The binder covers a patch of RutF, an FMN reductase from Actinomycetota, where hydrophobic strand residues lie among glutamate-bearing helices and several loops.

Target sequence: MAGSDPSPTEQAFQRIVAELGEPMLIVTTVAGDGERSGCLIGFATQTSIHPPHFLVCLSQKNHTYGVALRATHLGVHVVPEAGEAIAELFGGSTGDEVDKFARCAWRDGPHGVPLLDDCPSRLVGEILWRRDGGDHDAFQLAPVFAEYGGTEAELRFEEAKRIDPGHAP

Starting binder, the first lead: SLKIFKRFFMAVQRNNAEGIKEFLREVDPTAEEAKSLIRVAKQRIRELEEHPDPADEKFLEHLREVLKELERQLKEKEKEEKQ

Structure prediction before any mutation:
């Protein structure tokens, strides 16, 4: 019966994947008609070294999935340790009722993809293909733009422990 | 905290009822944290209701119960803050 309690295999699987250390990422995109969307995701991984490819999965039930079907590129952002507010905005807001892009600082990136100011480590990837993965679709990306901003935030935290608070990087 | 939010978000995203039960047993969120968790639960409930699937029915019912419990906890914490 659909909706039954999980089997022992399913329970073990859920425990295994919960311990693998999933990423917390924000996907953004823009469709050809100018509609922007974004959502918090956790199903993602590198899939190739040469050439570099990155795979993100979007729930078929998420509004951003529909926008991504009409897009050519996705933005992928790492949620930094100090990024609870931006994660909550993109993962906990009622997306249809809230314009997330009115509630955060962002700018147009390559191919019009929104780049989030609060996530300095981010990339823009060209969508190479999309495949049905079940209730999420996998989007294979070739990065065409990337910025790295993570280590200065971590260094600043350690510097603050040794020197005056309020010293900017 | 981001750790608490991430743990709950990922359990909800995976339809991991047991992980959510463990979370509720182990974590005592602040009032502000509870508000964020409630928003995550409400968003997921809406997604599942708008895209009905028999495979999700038991999880959806569980998530509705989780939402009620989080709302009860929030009420208690807001009442304590008023005293």
């Amino acid at each position: 019966m659909a909706g039954s309690d999980p089997s022992p295999t399913e329970q073990a699987f859920q425990r295994i994947v919960a311990e693998l250390g999933e990423p917390m990422l924000i996907v953004t995109t823009v469709a050809g008609d100018g509609e922007r969307s974004g959502c918090l995701i956790g199903f993602a991984t590198q899939t190739s070294i040469h050439p570099p490819h990155f795979l993100v999965c979007l729930s078929q039930k998420n509004h951003t999935y529909g926008v991504a079907l009409r897009a050519t590129h996705l933005g992928v952002h790492v949620v930094p340790e100090a990024g609870e507010a931006i994660a909550e905005l993109f993962g906990g807001s009622t997306g249809d009722e809230v314009d997330k892009f009115a509630r955060c600082a962002w700018r147009d990136g390559p191919h019009g993809v929104p780049l989030l100011d609060d996530c300095p480590s981010r990339l823009v990837g060209e969508i190479l293909w999309r495949r049905d993965g079940g209730d999420h679709d996998a989007f294979q990306l070739a990065p065409v733009f990337a910025e790295y901003g993570g280590t200065e935030a971590e260094l600043r935290f350690e510097e603050a422990k040794r020197i005056d608070p309020g010293h900017a990087p | 905290s981001l750790k608490i939010f991430k743990r709950f978000f990922m359990a909800v995203q995976r339809n991991n009822a047991e992980g959510i039960k463990e979370f509720l047993r182990e974590v005592d969120p602040t009032a502000e944290e509870a508000k964020s968790l409630i928003r995550v639960a409400k968003q997921r409930i809406r997604e599942l209701e708008e895209h009905p699937d028999p495979a999700d029915e038991k999880f959806l019912e569980h998530l509705r119960e989780v939402l009620k419990e989080l709302e009860r906890q929030l009420k208690e914490k807001e009442k304590e803050e008023k005293q």

All structures and binding effects described here come from computation, not from measurement. Each step edits the binder and is compared with the current lead.

## Step 1: Arg14 and Asn16

Problem: What follows from Arg14 to Asp in helix 1 and Asn16 to Asp in the next loop?

Solution: The predicted effect is strongly negative. Arg14 packs against target Val17 and Phe43 and forms a salt bridge with target Glu22, while Asn16 touches target Gln14. The variant has no reliable modelled placement, plausibly because Asp14 is short and would repel that glutamate.

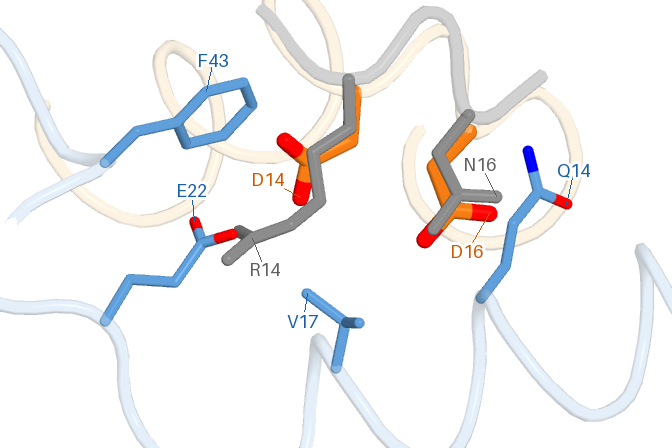
Arg14 to Asp and Asn16 to Asp near target Gln14, Val17, Glu22 and Phe43, with old side chains gray, new ones orange and target residues blue. Only one of the repeated predictions is pictured each time, with dashes for its possible hydrogen bonds; the text follows the consensus of the predictions, so the two can differ.

## Step 2: His51 and Ala55

Problem: How does the binder fare with His51 to Trp in a loop and Ala55 to Thr in helix 4?

Solution: Computed binding goes down. Trp51 rests against target Lys61, as histidine does, while position 55 loses its faint contact. Binder Glu47 also loses its hydrogen bond to target Asn62, so the larger side chains may disturb their surroundings.

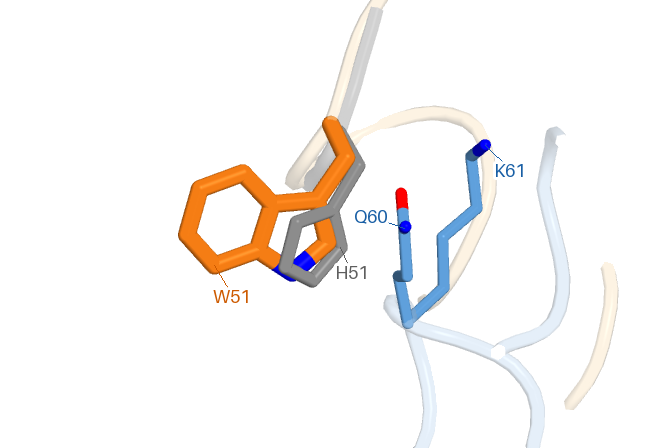
His51 to Trp beside target Gln60 and Lys61.

## Step 3: Phe5 and Pro54

Problem: What happens with Phe5 to His in helix 1 and Pro54 to His in helix 4?

Solution: The pair is predicted to weaken binding greatly. In the current lead, Phe5 packs against target Leu40, Ala87 and Glu88, and Pro54 makes a backbone hydrogen bond to target Gly3. No dependable arrangement emerges afterward. Polar histidine may suit the hydrophobic contacts poorly, though either edit could be responsible.

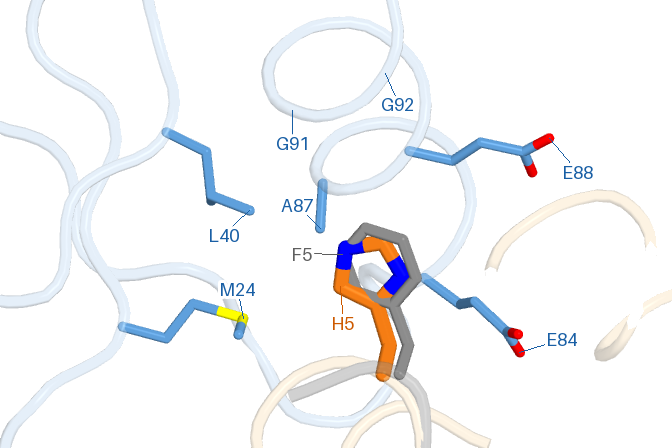
Phe5 to His near target Leu40, Ala87 and Glu88.

## Step 4: Arg46 and Glu47

Problem: What do Arg46 to Gln and Glu47 to Phe do in helix 3?

Solution: They are expected to reduce affinity sharply, leaving the binder's position uncertain. Arg46 only grazes the target, but Glu47 lies against target Lys61 and hydrogen-bonds to Asn62. A bulky, nonpolar ring probably fits that polar spot badly.

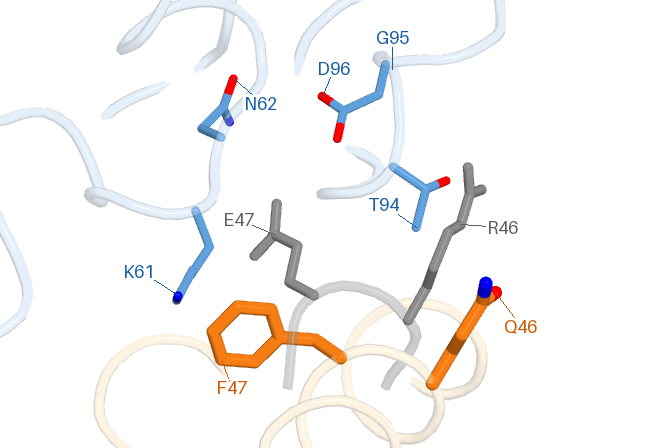
Arg46 to Gln and Glu47 to Phe near target Lys61, Asn62 and Thr94.

## Step 5: Asn16 and Arg46

Problem: What if Asn16 to Asp is paired with Arg46 to Ser?

Solution: Computed binding is about unchanged, and the current lead stays. Asp16 only brushes target Gln14 and Ala18, and Ser46 gives up arginine's light contact with target Thr94 and Gly95. Tolerance of Asp16 here points to the Arg14 edit as the main problem in step 1.

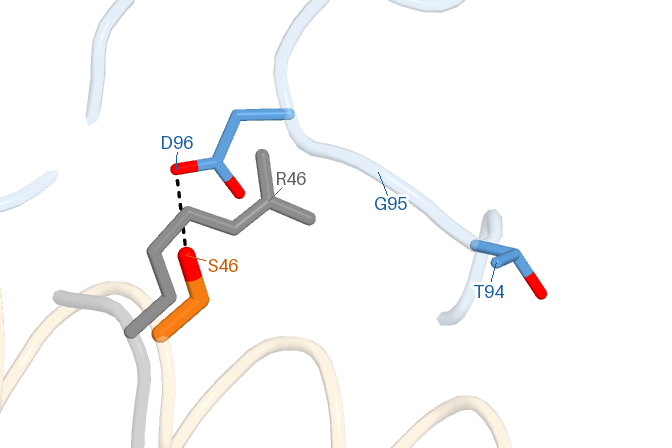
Arg46 to Ser near target Thr94, Gly95 and Asp96.

## Step 6: Met10 and Ser36

Problem: What comes of Met10 to Phe in helix 1 and Ser36 to Ala in helix 3?

Solution: The predicted effect is positive, and both edits enter the current lead. Phe10 keeps methionine's contacts with target Glu22 and Gly42, trading Phe43 for Met24 and Ile41. Ala36 still touches target Glu88, without serine's hydrogen bond. Aromatic packing or alanine's preference for helices could explain the gain.

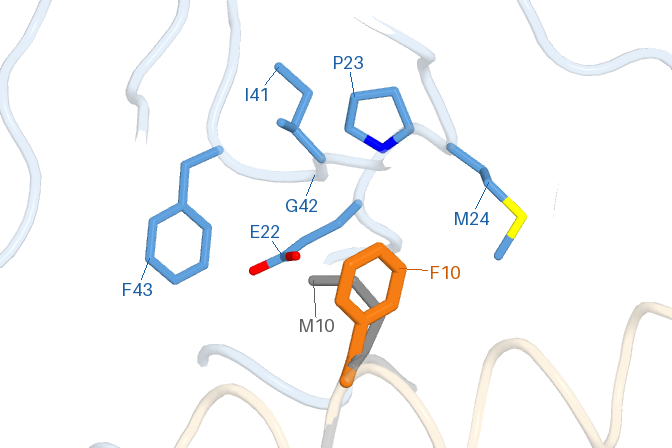
Met10 to Phe among target Glu22, Met24, Ile41, Gly42 and Phe43.

## Step 7: Phe9 and Leu48

Problem: How do Phe9 to Trp in helix 1 and Leu48 to Val in helix 3 affect binding?

Solution: They are predicted to strengthen binding and are carried forward. Trp9 retains target Leu40 and Gly91 and adds Met24 and Ile41, although binder Phe10 lets go of Ile41. Val48 has less contact with target Lys61, while binder Gln43 gains hydrogen bonds to the backbone of target Gly92 and Ser93. The larger ring plausibly covers the hydrophobic patch better, but its effect is not isolated.

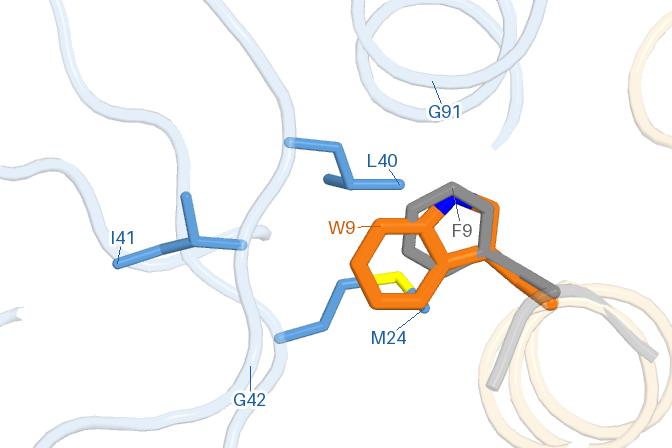
Phe9 to Trp near target Met24, Leu40, Ile41 and Gly91.

## Step 8: Phe5 and Arg46

Problem: What is the effect of Phe5 to Lys with Arg46 to His?

Solution: Computed binding goes down steeply. Lys5 forms salt bridges with target Glu84 and Glu88 but abandons the ring's packing on Met24, Leu40 and Ala87. His46 loses the salt bridges that Arg46 now makes with target Asp96 and Glu97. The new charge pairs apparently cannot cover these losses.

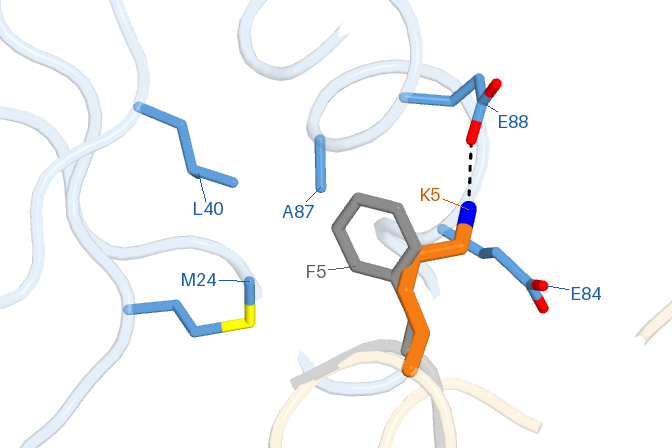
Phe5 to Lys near target Met24, Leu40, Glu84 and Glu88.

## Step 9: Glu22 and Arg39

Problem: What results from binder Glu22 to Asp in helix 2 and Arg39 to Gln in helix 3?

Solution: The predicted effect is roughly neutral, and neither edit is kept. Asp22 loses a marginal contact with target Arg15. Where arginine only skims the surface, Gln39 packs against target Gly92 and hydrogen-bonds to Thr94. Binder Gln43 loses its hydrogen bonds to the same loop, perhaps offsetting this.

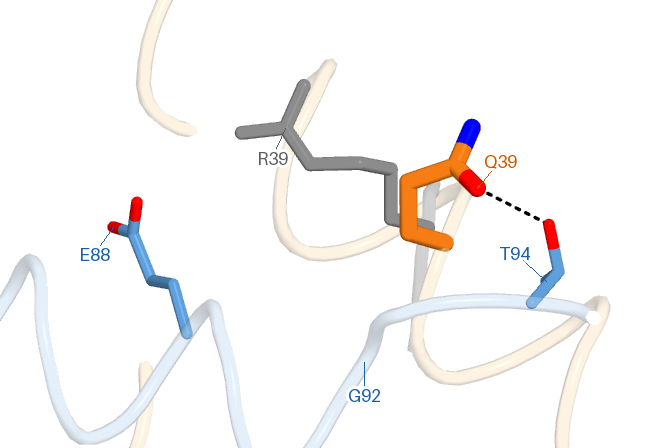
Arg39 to Gln near target Glu88, Gly92 and Thr94.

## Step 10: Leu2 and His51

Problem: How does the design respond to Leu2 to Arg in helix 1 and His51 to Glu?

Solution: These edits are expected to reduce affinity. Arg2 swaps leucine's packing on target Val79 for hydrogen bonds to the backbone of Val79 and Pro80, and Glu51 stays against target Lys61. Binder Trp9 slips off target Met24, which may matter, but the contacts offer no clear explanation.

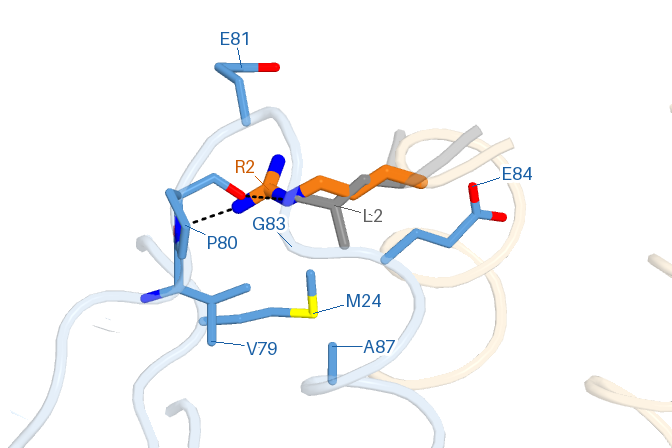
Leu2 to Arg near target Val79, Pro80, Glu81 and Glu84.

## Step 11: Lys6 and Glu22

Problem: What follows from Lys6 to Leu in helix 1 and binder Glu22 to Met?

Solution: The predicted effect is severely negative, with no trustworthy placement. Lys6 touches target Met24 and hydrogen-bonds to the backbone of target Glu22, a bond leucine's side chain cannot make. Binder Glu22 is peripheral, so the lysine is the likelier loss.

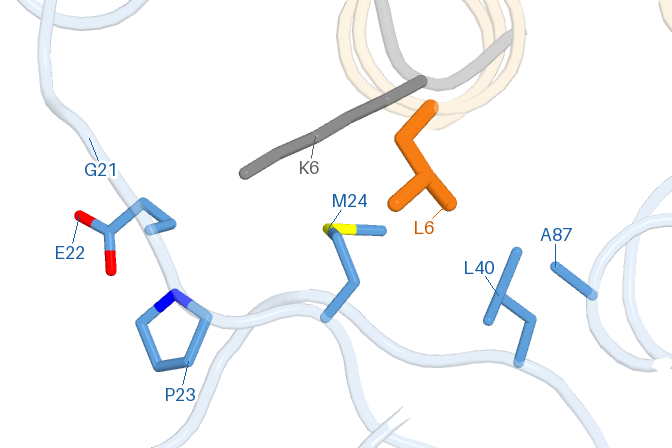
Lys6 to Leu near target Glu22, Pro23 and Met24.

## Step 12: Ala34 and Arg39

Problem: What happens with Ala34 to Tyr and Arg39 to Gly, both in helix 3?

Solution: Computed binding goes up, and both edits join the current lead. Neither residue at position 34 holds a target contact. Gly39 replaces arginine's glancing contacts with a backbone hydrogen bond to target Ser93. Binder Gln43 loses its bonds to that loop, while Glu47 regains its bond to target Asn62. Glycine may let the helix sit closer, though tyrosine could contribute indirectly.

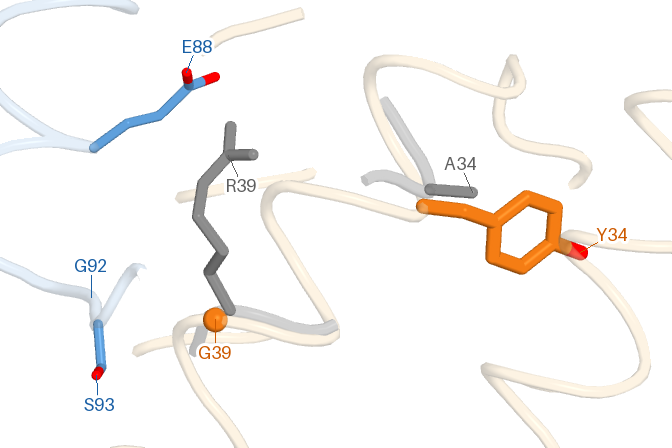
Arg39 to Gly and Ala34 to Tyr, shown with target Glu88, Gly92 and Ser93.

## Step 13: Ala36 and Glu47

Problem: What do Ala36 to Ile and Glu47 to Ala do?

Solution: They are predicted to weaken binding. Ile36 reaches target Glu84 as well as Glu88, while binder Leu2 loses Glu84. Ala47 scarcely reaches target Lys61 and cannot hydrogen-bond to Asn62. Crowding at 36 or lost polarity at 47 could be the cause.

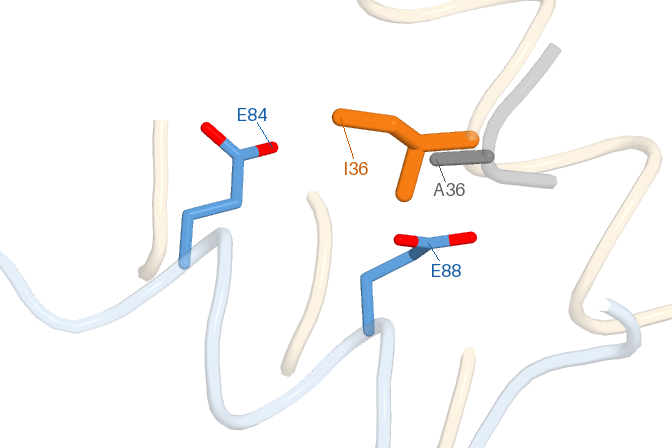
Ala36 to Ile beside target Glu84 and Glu88.

## Step 14: Ser1 and Phe5

Problem: What comes of Ser1 to Leu at the N-terminus and Phe5 to Leu?

Solution: A large drop in affinity is expected. Leu1 packs against target Glu84 in place of serine's backbone hydrogen bond. Leu5 keeps target Ala87 and Glu88 but misses Met24 and Leu40, suggesting that hydrophobicity without the ring's reach is insufficient.

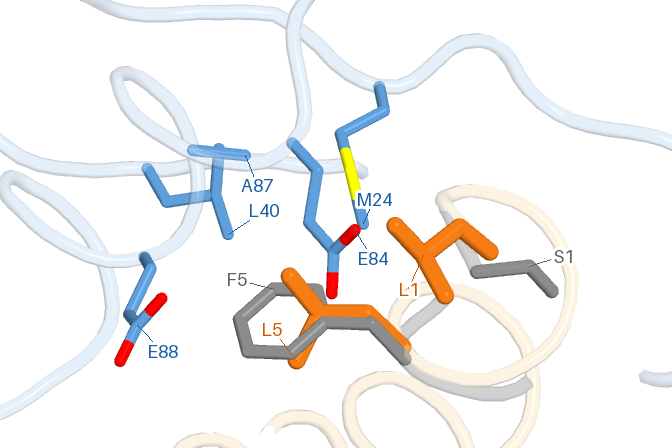
Ser1 to Leu and Phe5 to Leu near target Met24, Leu40, Glu84 and Ala87.

## Step 15: Glu47 and Glu61

Problem: How does the binder fare with Glu47 to Gln and, in helix 4, Glu61 to Ala?

Solution: Computed binding holds about level, so the current lead stands. Gln47 only lightly touches target Lys61 and Asn62, and binder position 61 has no lasting contact either way. Glu47's charge and hydrogen bond thus seem dispensable.

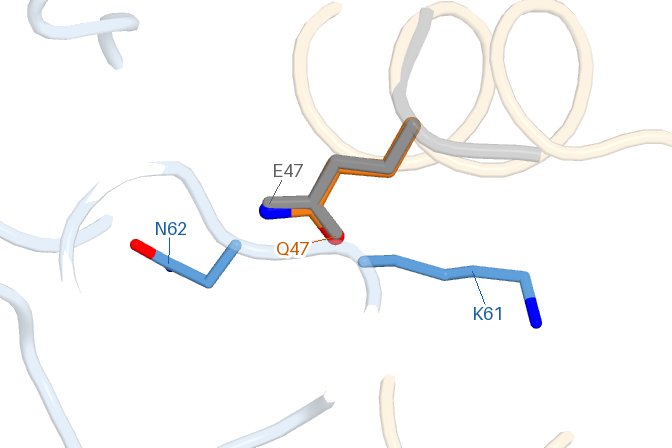
Glu47 to Gln beside target Lys61 and Asn62.

## What the target wants

The best design, from step 12, is predicted to bind far more strongly than the start, with a confidently modelled interface. It carries Trp9, Phe10, Tyr34, Ala36, Gly39 and Val48.

Final sequence: SLKIFKRFWFAVQRNNAEGIKEFLREVDPTAEEYKALIGVAKQRIREVEEHPDPADEKFLEHLREVLKELERQLKEKEKEEKQ

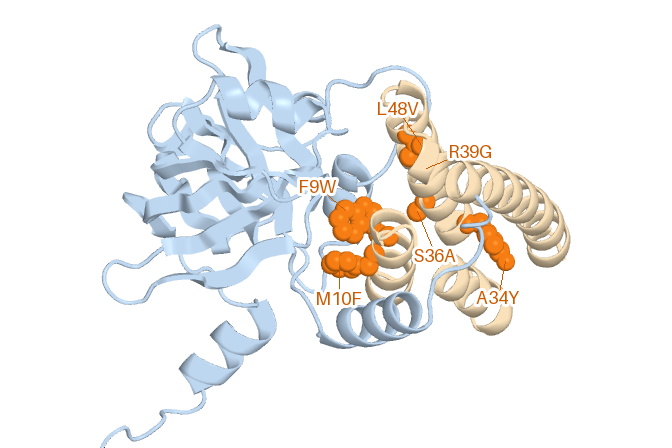
The final complex, with the target pale blue, the binder pale orange and side chains that differ from the start as orange spheres.

The predictions favor an aromatic face on binder helix 1, with Phe5, Trp9 and Phe10 covering target Met24, Leu40, Ile41 and Gly42. Beside it, they favor Lys6 bonding to the backbone of target Glu22 and Arg14 pairing with its side chain. On helix 3, they favor small residues at 36 and 39, facing target Glu88 and Ser93, and glutamate or glutamine at 47, near target Lys61 and Asn62.

The predictions disfavor designs that replace Phe5 with His, Lys or Leu, put an acid at 14, or make 6 or 47 nonpolar. Since every step pairs two edits, these preferences for individual positions remain inferences.